Scientist: The target is a bacterial restriction endonuclease domain-containing protein, and its binding site poses a mixed chemical problem. Oily strand residues and a proline-rich loop sit right beside glutamates, lysines and an arginine. A binder has to cover the oily parts without burying charge that has no partner. What do we start from?

Target sequence: MEIAASIAPEICVEIISEGNTKKEMEIKKLLYLEAKAIEVWFCEESGTMRFFNQQGELKQSLLVPDFPKQVKR
Starting binder, an 81-residue minibinder: MSRQLAFIINPDGTVEVRYFESIEDFAKSRKPGEIALLINPEDSSYLESLVRNYFRPVLKQRGVSEEEAERIIEELVELLR

Predicted structure:
Amino acid sequence: MEIAASIAPEICVEIISEGNTKKEMEIKKLLYLEAKAIEVWFCEESGTMRFFNQQGELKQSLLVPDFPKQVKR
Amino acid sequence: MSRQLAFIINPDGTVEVRYFESIEDFAKSRKPGEIALLINPEDSSYLESLVRNYFRPVLKQRGVSEEEAERIIEELVELLR
């Protein structure tokens, strides 16, 4: 834990719209991880979830293993 | 300007939904013991589903009863309306 005045978010979630490019999303992922997020999640237009940490993409969240790979409206 | 939407359960059990201008602003505002989910929504279509699927298992991990967890989650969802 860093100094008590700053508690980084464990998870940052990005809901992806049709206007987002793959390059934009990679840049956002890196920015969130640099801001000390433990995991970054993308919710794609279809509701498909992608999970990432500092090591790379995960098959499922390590922080919330029960989170589904697909969410619905 | 890219805003972050935070869903927060405070240590006293009260709930909040707040915007922050940045992740750093959110990190500085966090209280020990709060449970939070931070989302940068480009589209609001999945917000309720993300909230429900996130907080249900997280509250269970923290030892909150299923009944109490559902009540808290409904309070958070009502703040979206």
């Amino acid at each position: 834990m860093e100094i008590a005045a700053s508690i980084a978010p464990e998870i940052c979630v990005e809901i992806i719209s049709e206007g987002n490019t793959k390059k934009e999303m990679e840049i956002k992922k890196l920015l969130y991880l640099e801001a000390k997020a433990i995991e970054v999640w993308f919710c794609e237009e279809s509701g498909t979830m992608r999970f990432f940490n500092q090591q790379g993409e995960l098959k499922q969240s390590l922080l919330v293993p029960d989170f589904p790979k697909q969410v619905k409206r | 300007m890219s805003r972050q939407l935070a869903f927060i359960i405070n240590p006293d059990g009260t709930v909040e939904v707040r915007y922050f201008e940045s992740i750093e602003d959110f990190a500085k505002s966090r209280k020990p013991g709060e449970i939070a989910l931070l989302i940068n929504p480009e589209d609001s279509s999945y917000l309720e589903s993300l909230v429900r699927n996130y907080f249900r298992p997280v509250l269970k991990q923290r030892g909150v009863s299923e009944e109490e967890a559902e009540r808290i989650i409904e309070e958070l969802v009502e703040l979206l309306r």

Colleague: In the starting model, the binder's strand 3 pairs with the target strand around Ile11 to Ile15, and its helix 2 covers Ile15, Cys43, Phe67 and the tail near Arg73. Every structure and every outcome we discuss is calculated; nothing has been measured at the bench.

Scientist: Begin with the loop after strand 3. Verdict on D43Y?

Colleague: Detrimental, by a wide predicted margin, so the parent sequence stays as it is. Asp43 hardly meets the target's Ile15, whereas Tyr43 lies against it. The whole pose shifts, though, and the binder's Glu42 loses its salt bridge with the target's Lys28. That lost charge pairing may contribute, but Tyr54 gains contacts in the same model, so the contacts don't fully explain so large a drop.

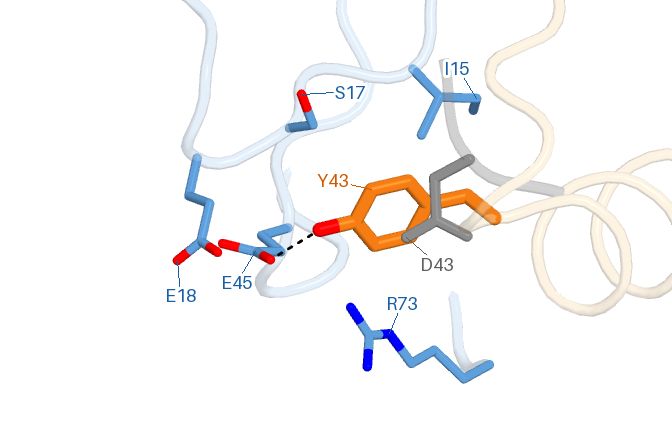
D43Y close-up, with the old side chain in gray, the new one in orange and target residues, including Ile15, Glu45 and Arg73, in blue. Throughout, dashed lines are the polar contacts of just the one model drawn; the description keeps to bonds found in a majority of the models.

Scientist: Now the end of strand 3. Comparing it with the parent sequence, can you tell me whether the P41F version improves binding to the target?

Colleague: Yes, predicted binding improves, and Phe41 is carried forward. Pro41 scarcely meets the target's Ile15, while Phe41 packs against it. Leu37 also reaches Val13 and Leu50 reaches Val71, although Glu42 gives up its salt bridge with Lys28. The likely reason is that a large nonpolar ring covers an oily isoleucine better than a small proline does.

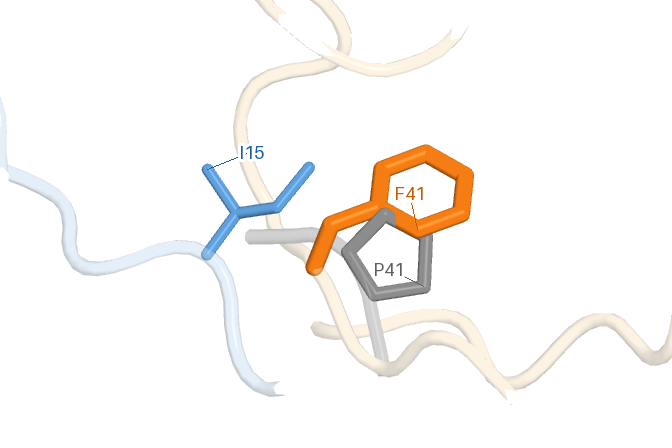
P41F close-up, with the target's Ile15 drawn.

Scientist: Tyr46 is at the start of helix 2. If we swap in the Y46W variant, does the binder hold onto the target any differently?

Colleague: Yes, it is predicted to lose much of its hold, and Tyr46 stays. In the parent sequence, Tyr46 packs on the target's Ile15, Cys43, Glu45, Gly47, Val71, Lys72 and Arg73, and its side chain hydrogen-bonds to the backbone of Glu45, Ser46 and Gly47. Trp46 keeps only the contacts with Ile15, Cys43, Val71 and Arg73, plus one hydrogen bond to the backbone of Lys72, and the pose shifts. The bulkier indole probably can't take the place of tyrosine's ring and hydroxyl here.

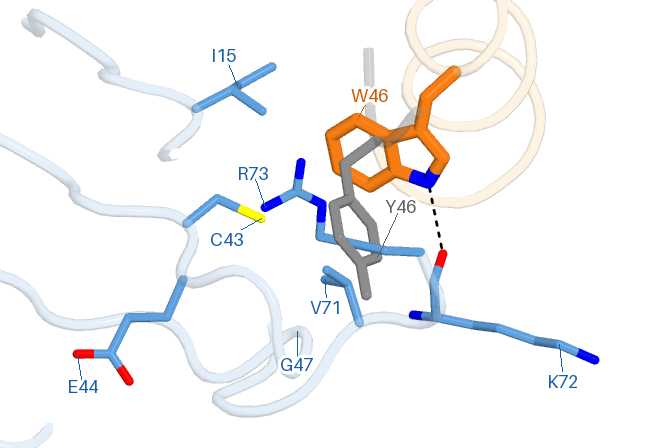
Y46W close-up, with target residues including Ile15, Cys43, Gly47 and Arg73 drawn.

Scientist: The next variant carries two substitutions, F26Y in helix 1 and I35F in strand 3. Does the pair make this binder a better binder?

Colleague: Yes, it's a better one by prediction, and both substitutions are carried forward. Tyr26 packs on the target's Pro9 just as Phe26 does. Ile35 has no steady target contact, but Phe35 packs on Glu10, Ile11 and Leu63, and the neighboring Ala36 gains backbone hydrogen bonds with Glu10 and Ile11. Ile23 loses its contacts with Cys12 and Tyr32. The new aromatic contacts look like a plausible source of the gain, but this variant can't divide the credit between the two changes.

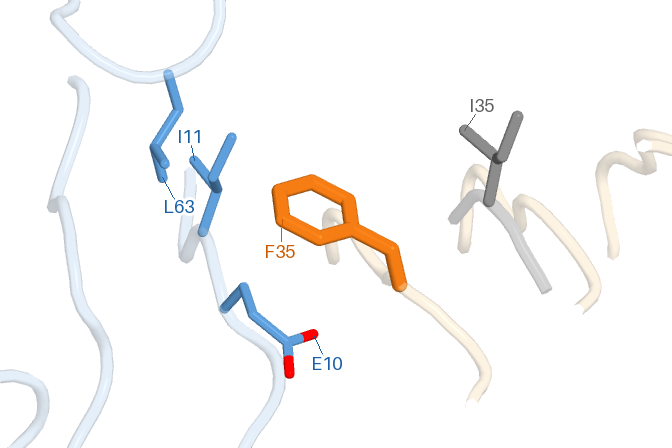
I35F close-up, with the old binder laid onto the new pose and the target's Glu10, Ile11 and Leu63 drawn.

Scientist: Ile39 is in the middle of strand 3. Predict the consequence of I39Q for target engagement.

Colleague: Probably much weaker engagement, so Ile39 remains. Ile39 packs on the target's Val13 and Ile15, whereas Gln39 packs on Glu14 instead. Elsewhere, Arg30 loses its salt bridge with Glu10, and Phe35 loses Leu63. A polar amide is presumably a poor substitute for an oily side chain between a valine and an isoleucine.

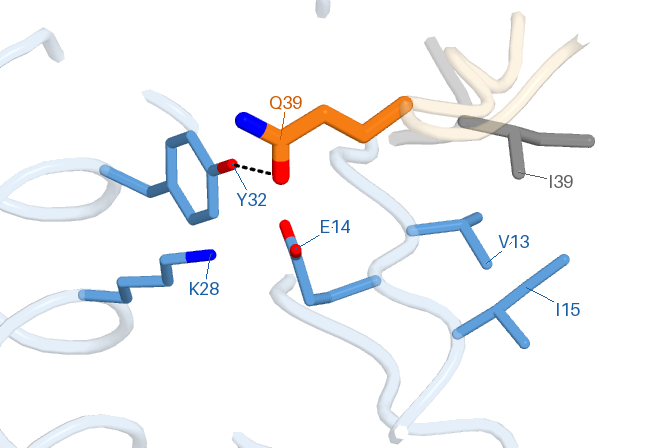
I39Q close-up, with target residues including Val13, Glu14 and Ile15 drawn.

Scientist: Tyr54 is farther along helix 2. I'd welcome your opinion on whether Y54F pushes the affinity of the binder up or down.

Colleague: Down, according to the prediction, and Tyr54 is kept. Both side chains pack on the target's Val64 and Phe67, so the direct contacts look the same. Leu37 lets go of Trp41, while Ile23 picks up Ala8, Tyr32 and Ala35. The substitution removes only a hydroxyl, which suggests that this polar group matters, but the contacts don't show how.

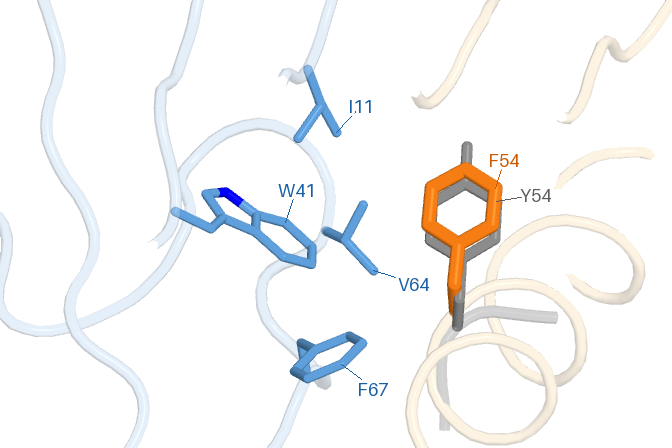
Y54F close-up, with the target's Ile11, Trp41, Val64 and Phe67 drawn.

Scientist: Back to strand 3. Verdict on L37Y?

Colleague: Detrimental, and strongly so in the prediction; Leu37 stays. Leucine and tyrosine both pack on the target's Ile11, Val13 and Trp41. The losses are elsewhere: Ser45 drops its hydrogen bond to Arg73, Tyr46 drops one to the backbone of Ser46, and Leu50 leaves Phe67. Tyrosine's extra bulk may disturb the surrounding fit, though that is only an inference.

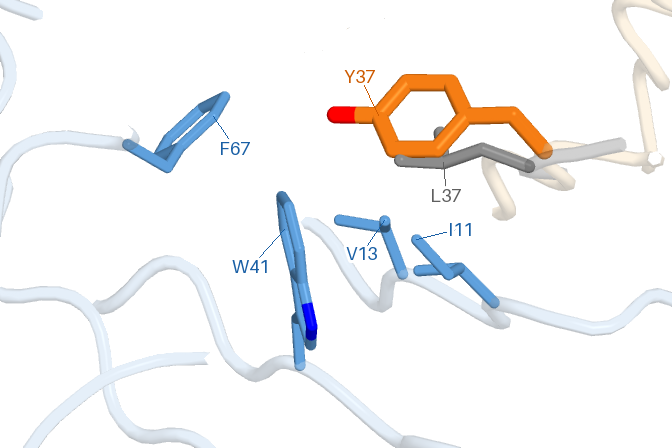
L37Y close-up, with the target's Ile11, Val13, Trp41 and Phe67 drawn.

Scientist: Position 35 again, this time alone. Comparing it with the parent sequence, does the F35I version improve binding to the target?

Colleague: No, predicted binding declines, so Phe35 stays. Phe35 packs on the target's Glu10, Ile11 and Leu63, while Ile35 has no steady target contact. Ala36 also loses its backbone hydrogen bonds with Glu10 and Ile11, and new Ile23 contacts with Pro9, Cys12 and Tyr32 don't make up for it. This variant isolates position 35: with Tyr26 in place, phenylalanine is favored over isoleucine, probably because its larger ring reaches the target.

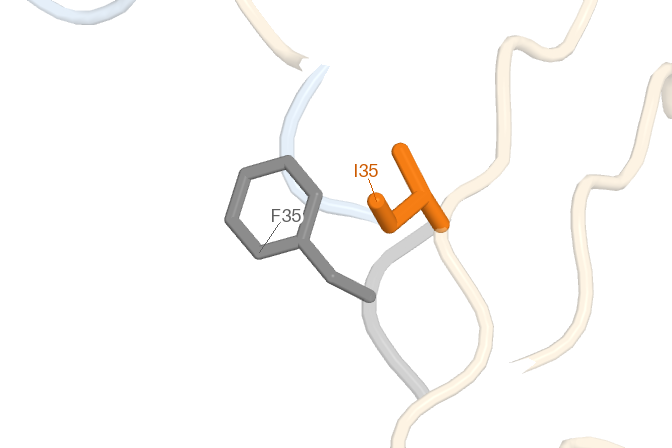
F35I close-up, with the old binder laid onto the new pose; no target residue is close enough to be drawn.

Scientist: If we swap in the Y46F variant on helix 2, does the binder hold onto the target any differently?

Colleague: Yes, it is predicted to lose hold, and Tyr46 stays. Phe46 still packs on the target's Ile15, Cys43, Val71 and Arg73. It loses the packing on Glu45, Gly47 and Lys72, along with all three side-chain hydrogen bonds to the backbone of Glu45, Ser46 and Gly47. Since only the hydroxyl is removed, those hydrogen bonds probably account for part of tyrosine's value.

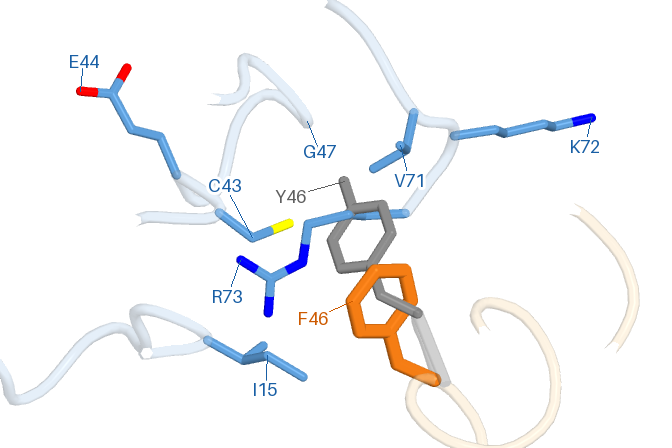
Y46F close-up, with target residues including Ile15, Cys43, Gly47 and Arg73 drawn.

Scientist: Another pair: L37E in strand 3 with E42L in the loop after it. Does this combination make the binder a better binder?

Colleague: No, a far worse one by prediction, and neither substitution is kept. Glu37 still packs on the target's Ile11 and Val13 but loses Trp41. Position 42 only grazes Ser17 with either side chain. Placing a negative charge against oily residues is a likely cost, but the two changes aren't tested separately.

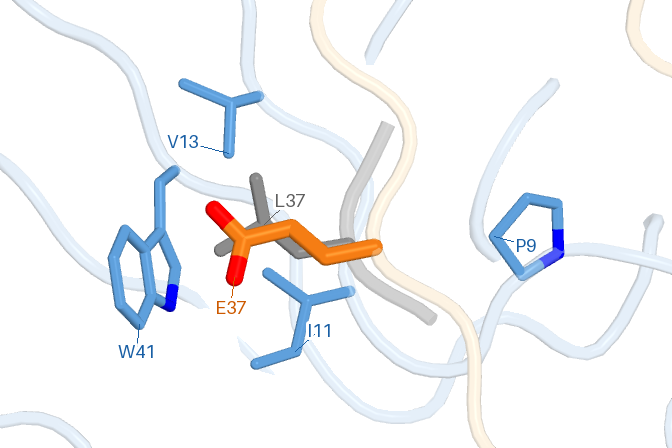
L37E close-up, with the target's Pro9, Ile11, Val13 and Trp41 drawn.

Scientist: Leu50 is on helix 2. Predict the consequence of L50V for target engagement.

Colleague: Probably much weaker engagement; Leu50 stays. Leu50 packs on the target's Ile15, Phe67 and Val71, but Val50 makes only marginal contact with Val71 and Arg73. Ser45 also loses its contacts with Arg73. Leu47 moves onto Ile15, which doesn't rescue the result. The shorter side chain probably leaves the oily patch poorly filled.

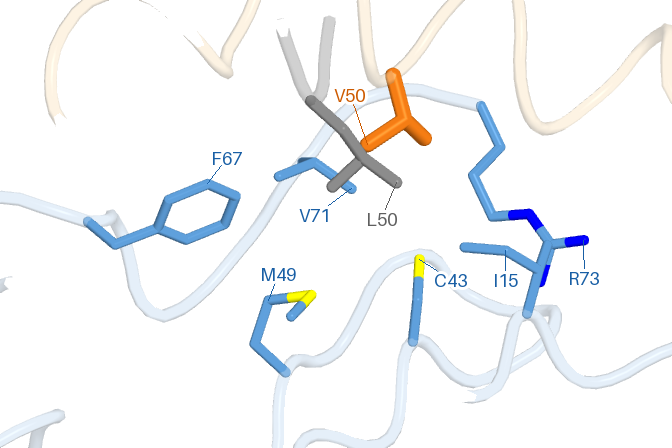
L50V close-up, with target residues including Ile15, Phe67 and Val71 drawn.

Scientist: Return to position 41. Does F41Q push the affinity of the binder up or down, in your opinion?

Colleague: Down, and by a large predicted margin, so Phe41 stays. Phe41 packs on the target's Ile15, while Gln41 has no steady target contact. The only gain is Leu50 touching Met49. A polar amide seems a weak replacement for an aromatic ring beside isoleucine.

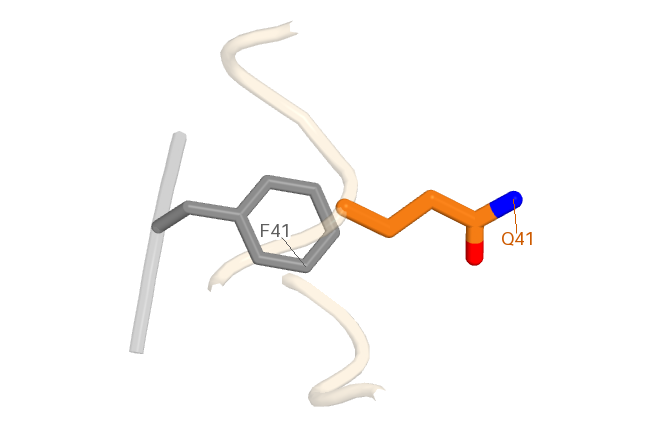
F41Q close-up, with the old binder laid onto the new pose; no target residue is close enough to be drawn.

Scientist: Ser45 is in the loop just before helix 2. Verdict on S45Y?

Colleague: Detrimental in the prediction, and Ser45 stays. Serine both packs on the target's Arg73 and hydrogen-bonds to it; Tyr45 keeps the packing but not the hydrogen bond. Phe35 also loses Leu63, and Leu37 loses Trp41. The larger side chain brings no new contact of its own, so its bulk may be a burden here.

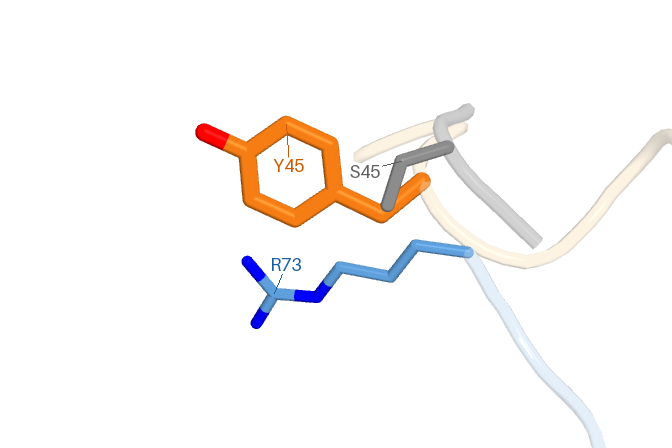
S45Y close-up, with the target's Arg73 drawn.

Scientist: Now A36G in strand 3 together with Q61R in helix 2. Comparing it with the parent sequence, does this version improve binding to the target?

Colleague: No, predicted binding declines, and both substitutions are dropped. Gly36 keeps the backbone hydrogen bonds with the target's Glu10 and Ile11 but loses alanine's packing on Pro9. Gln61 merely grazes Pro65, and Arg61 has no steady contact. Leu37 also comes away from Val13 and Trp41. Losing alanine's small methyl group may hurt, but the pair doesn't show which change matters.

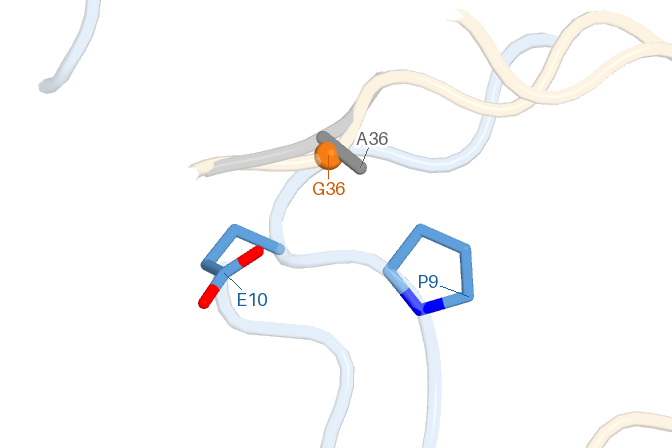
A36G close-up, with the target's Pro9 and Glu10 drawn.

Scientist: If we swap in the variant with L37M in strand 3 and N53H in helix 2, does the binder hold onto the target any differently?

Colleague: Yes, it is predicted to lose hold, so Leu37 and Asn53 stay. Met37 packs on the target's Ile11, Val13 and Trp41 as leucine does, and His53 packs on Phe67 and Pro68 as asparagine does. The only listed loss is Pro57 leaving Val64. The contacts don't really explain the decline, and the two substitutions can't be told apart.

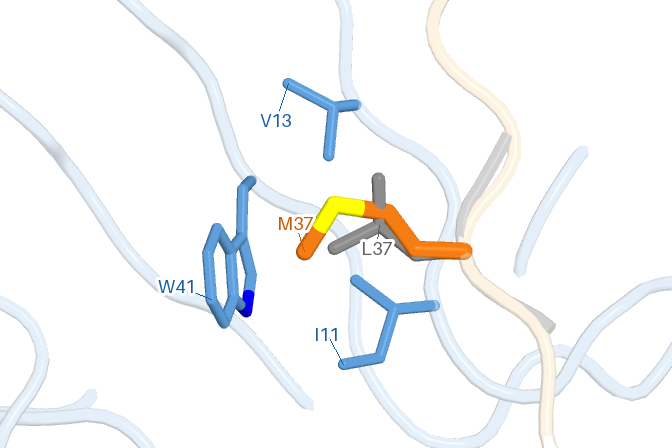
L37M close-up, with the target's Ile11, Val13 and Trp41 drawn.

Scientist: Consider I23L in helix 1 with L50F in helix 2. Does that pair make this binder a better binder?

Colleague: No, a worse one by prediction, and the parent sequence is unchanged. Ile23 only brushes the target's Tyr32, while Leu23 packs on Ala8. Phe50 keeps Ile15 and Phe67 but loses Val71. Ser45 loses its contacts with Arg73, and Leu37 loses Trp41. The larger ring at position 50 may fit less well than leucine, but the pair leaves that unproven.

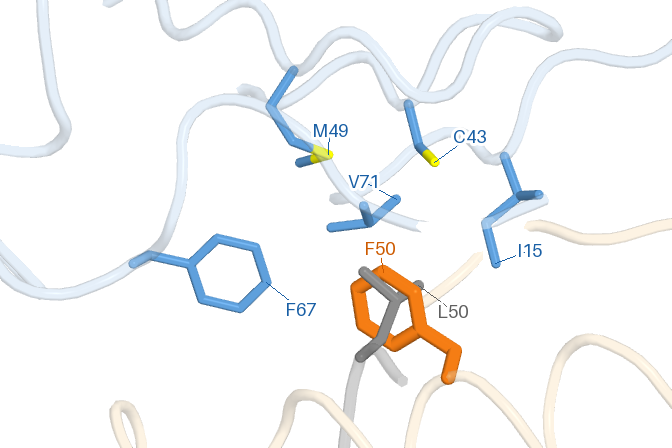
L50F close-up, with target residues including Ile15, Phe67 and Val71 drawn.

Scientist: Position 41 once more. Predict the consequence of F41M for target engagement.

Colleague: Probably much weaker engagement; Phe41 stays. Met41 is nonpolar, yet it loses the steady packing on the target's Ile15, and Leu37 loses Trp41. Ile23 gains Ala8 and Tyr32 without offsetting the drop. Being nonpolar is apparently not enough at this position; the aromatic ring seems to matter.

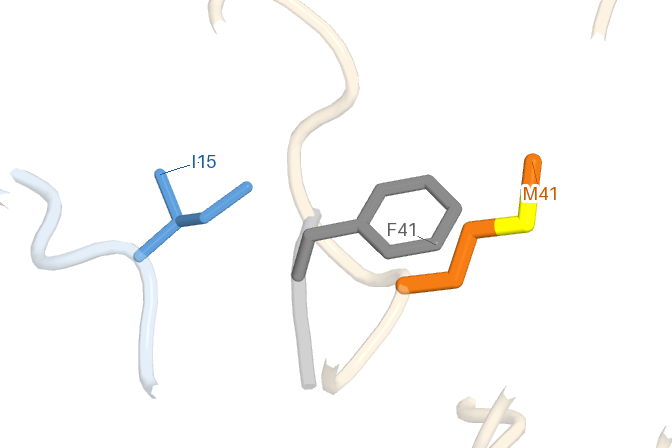
F41M close-up, with the target's Ile15 drawn.

Scientist: So which sequence comes out best overall?

Colleague: The one carrying F26Y, I35F and P41F, which is predicted to bind far better than the starting binder.

Final binder: MSRQLAFIINPDGTVEVRYFESIEDYAKSRKPGEFALLINFEDSSYLESLVRNYFRPVLKQRGVSEEEAERIIEELVELLR

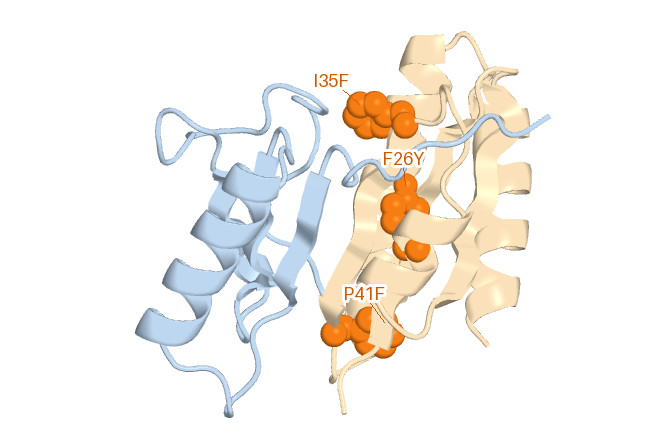
The whole final complex, with the target in pale blue, the binder in pale orange and the side chains that differ from the start shown as orange spheres.

Scientist: What does this target want from a binder, then?

Colleague: The predictions favor a strand that pairs with the target's Glu10 to Ile15 and carries oily side chains. Phenylalanine suits position 41, against Ile15; proline, glutamine and methionine all fare worse there. Phenylalanine also beats isoleucine at 35, where it reaches Glu10, Ile11 and Leu63. Isoleucine suits 39, and glutamine doesn't. Leucine is the safest choice at 37: tyrosine fails alone, while glutamate and methionine fail only in pairs.

On helix 2, Tyr46 needs both its ring and its hydroxyl, since tryptophan and phenylalanine each fall short. Tyr54 also does better with its hydroxyl, for reasons the contacts leave open. Leu50 fills the patch formed by Ile15, Phe67 and Val71; valine is too small, and phenylalanine is doubtful because it was tested alongside I23L. Near the target's Arg73, the predictions favor keeping Ser45 small and Asp43 acidic, and the final model shows both contacting that arginine. Ala36 is worth keeping, though its test was also paired. The things to avoid are polar or charged groups facing the oily strand, and added bulk where a small side chain already fits.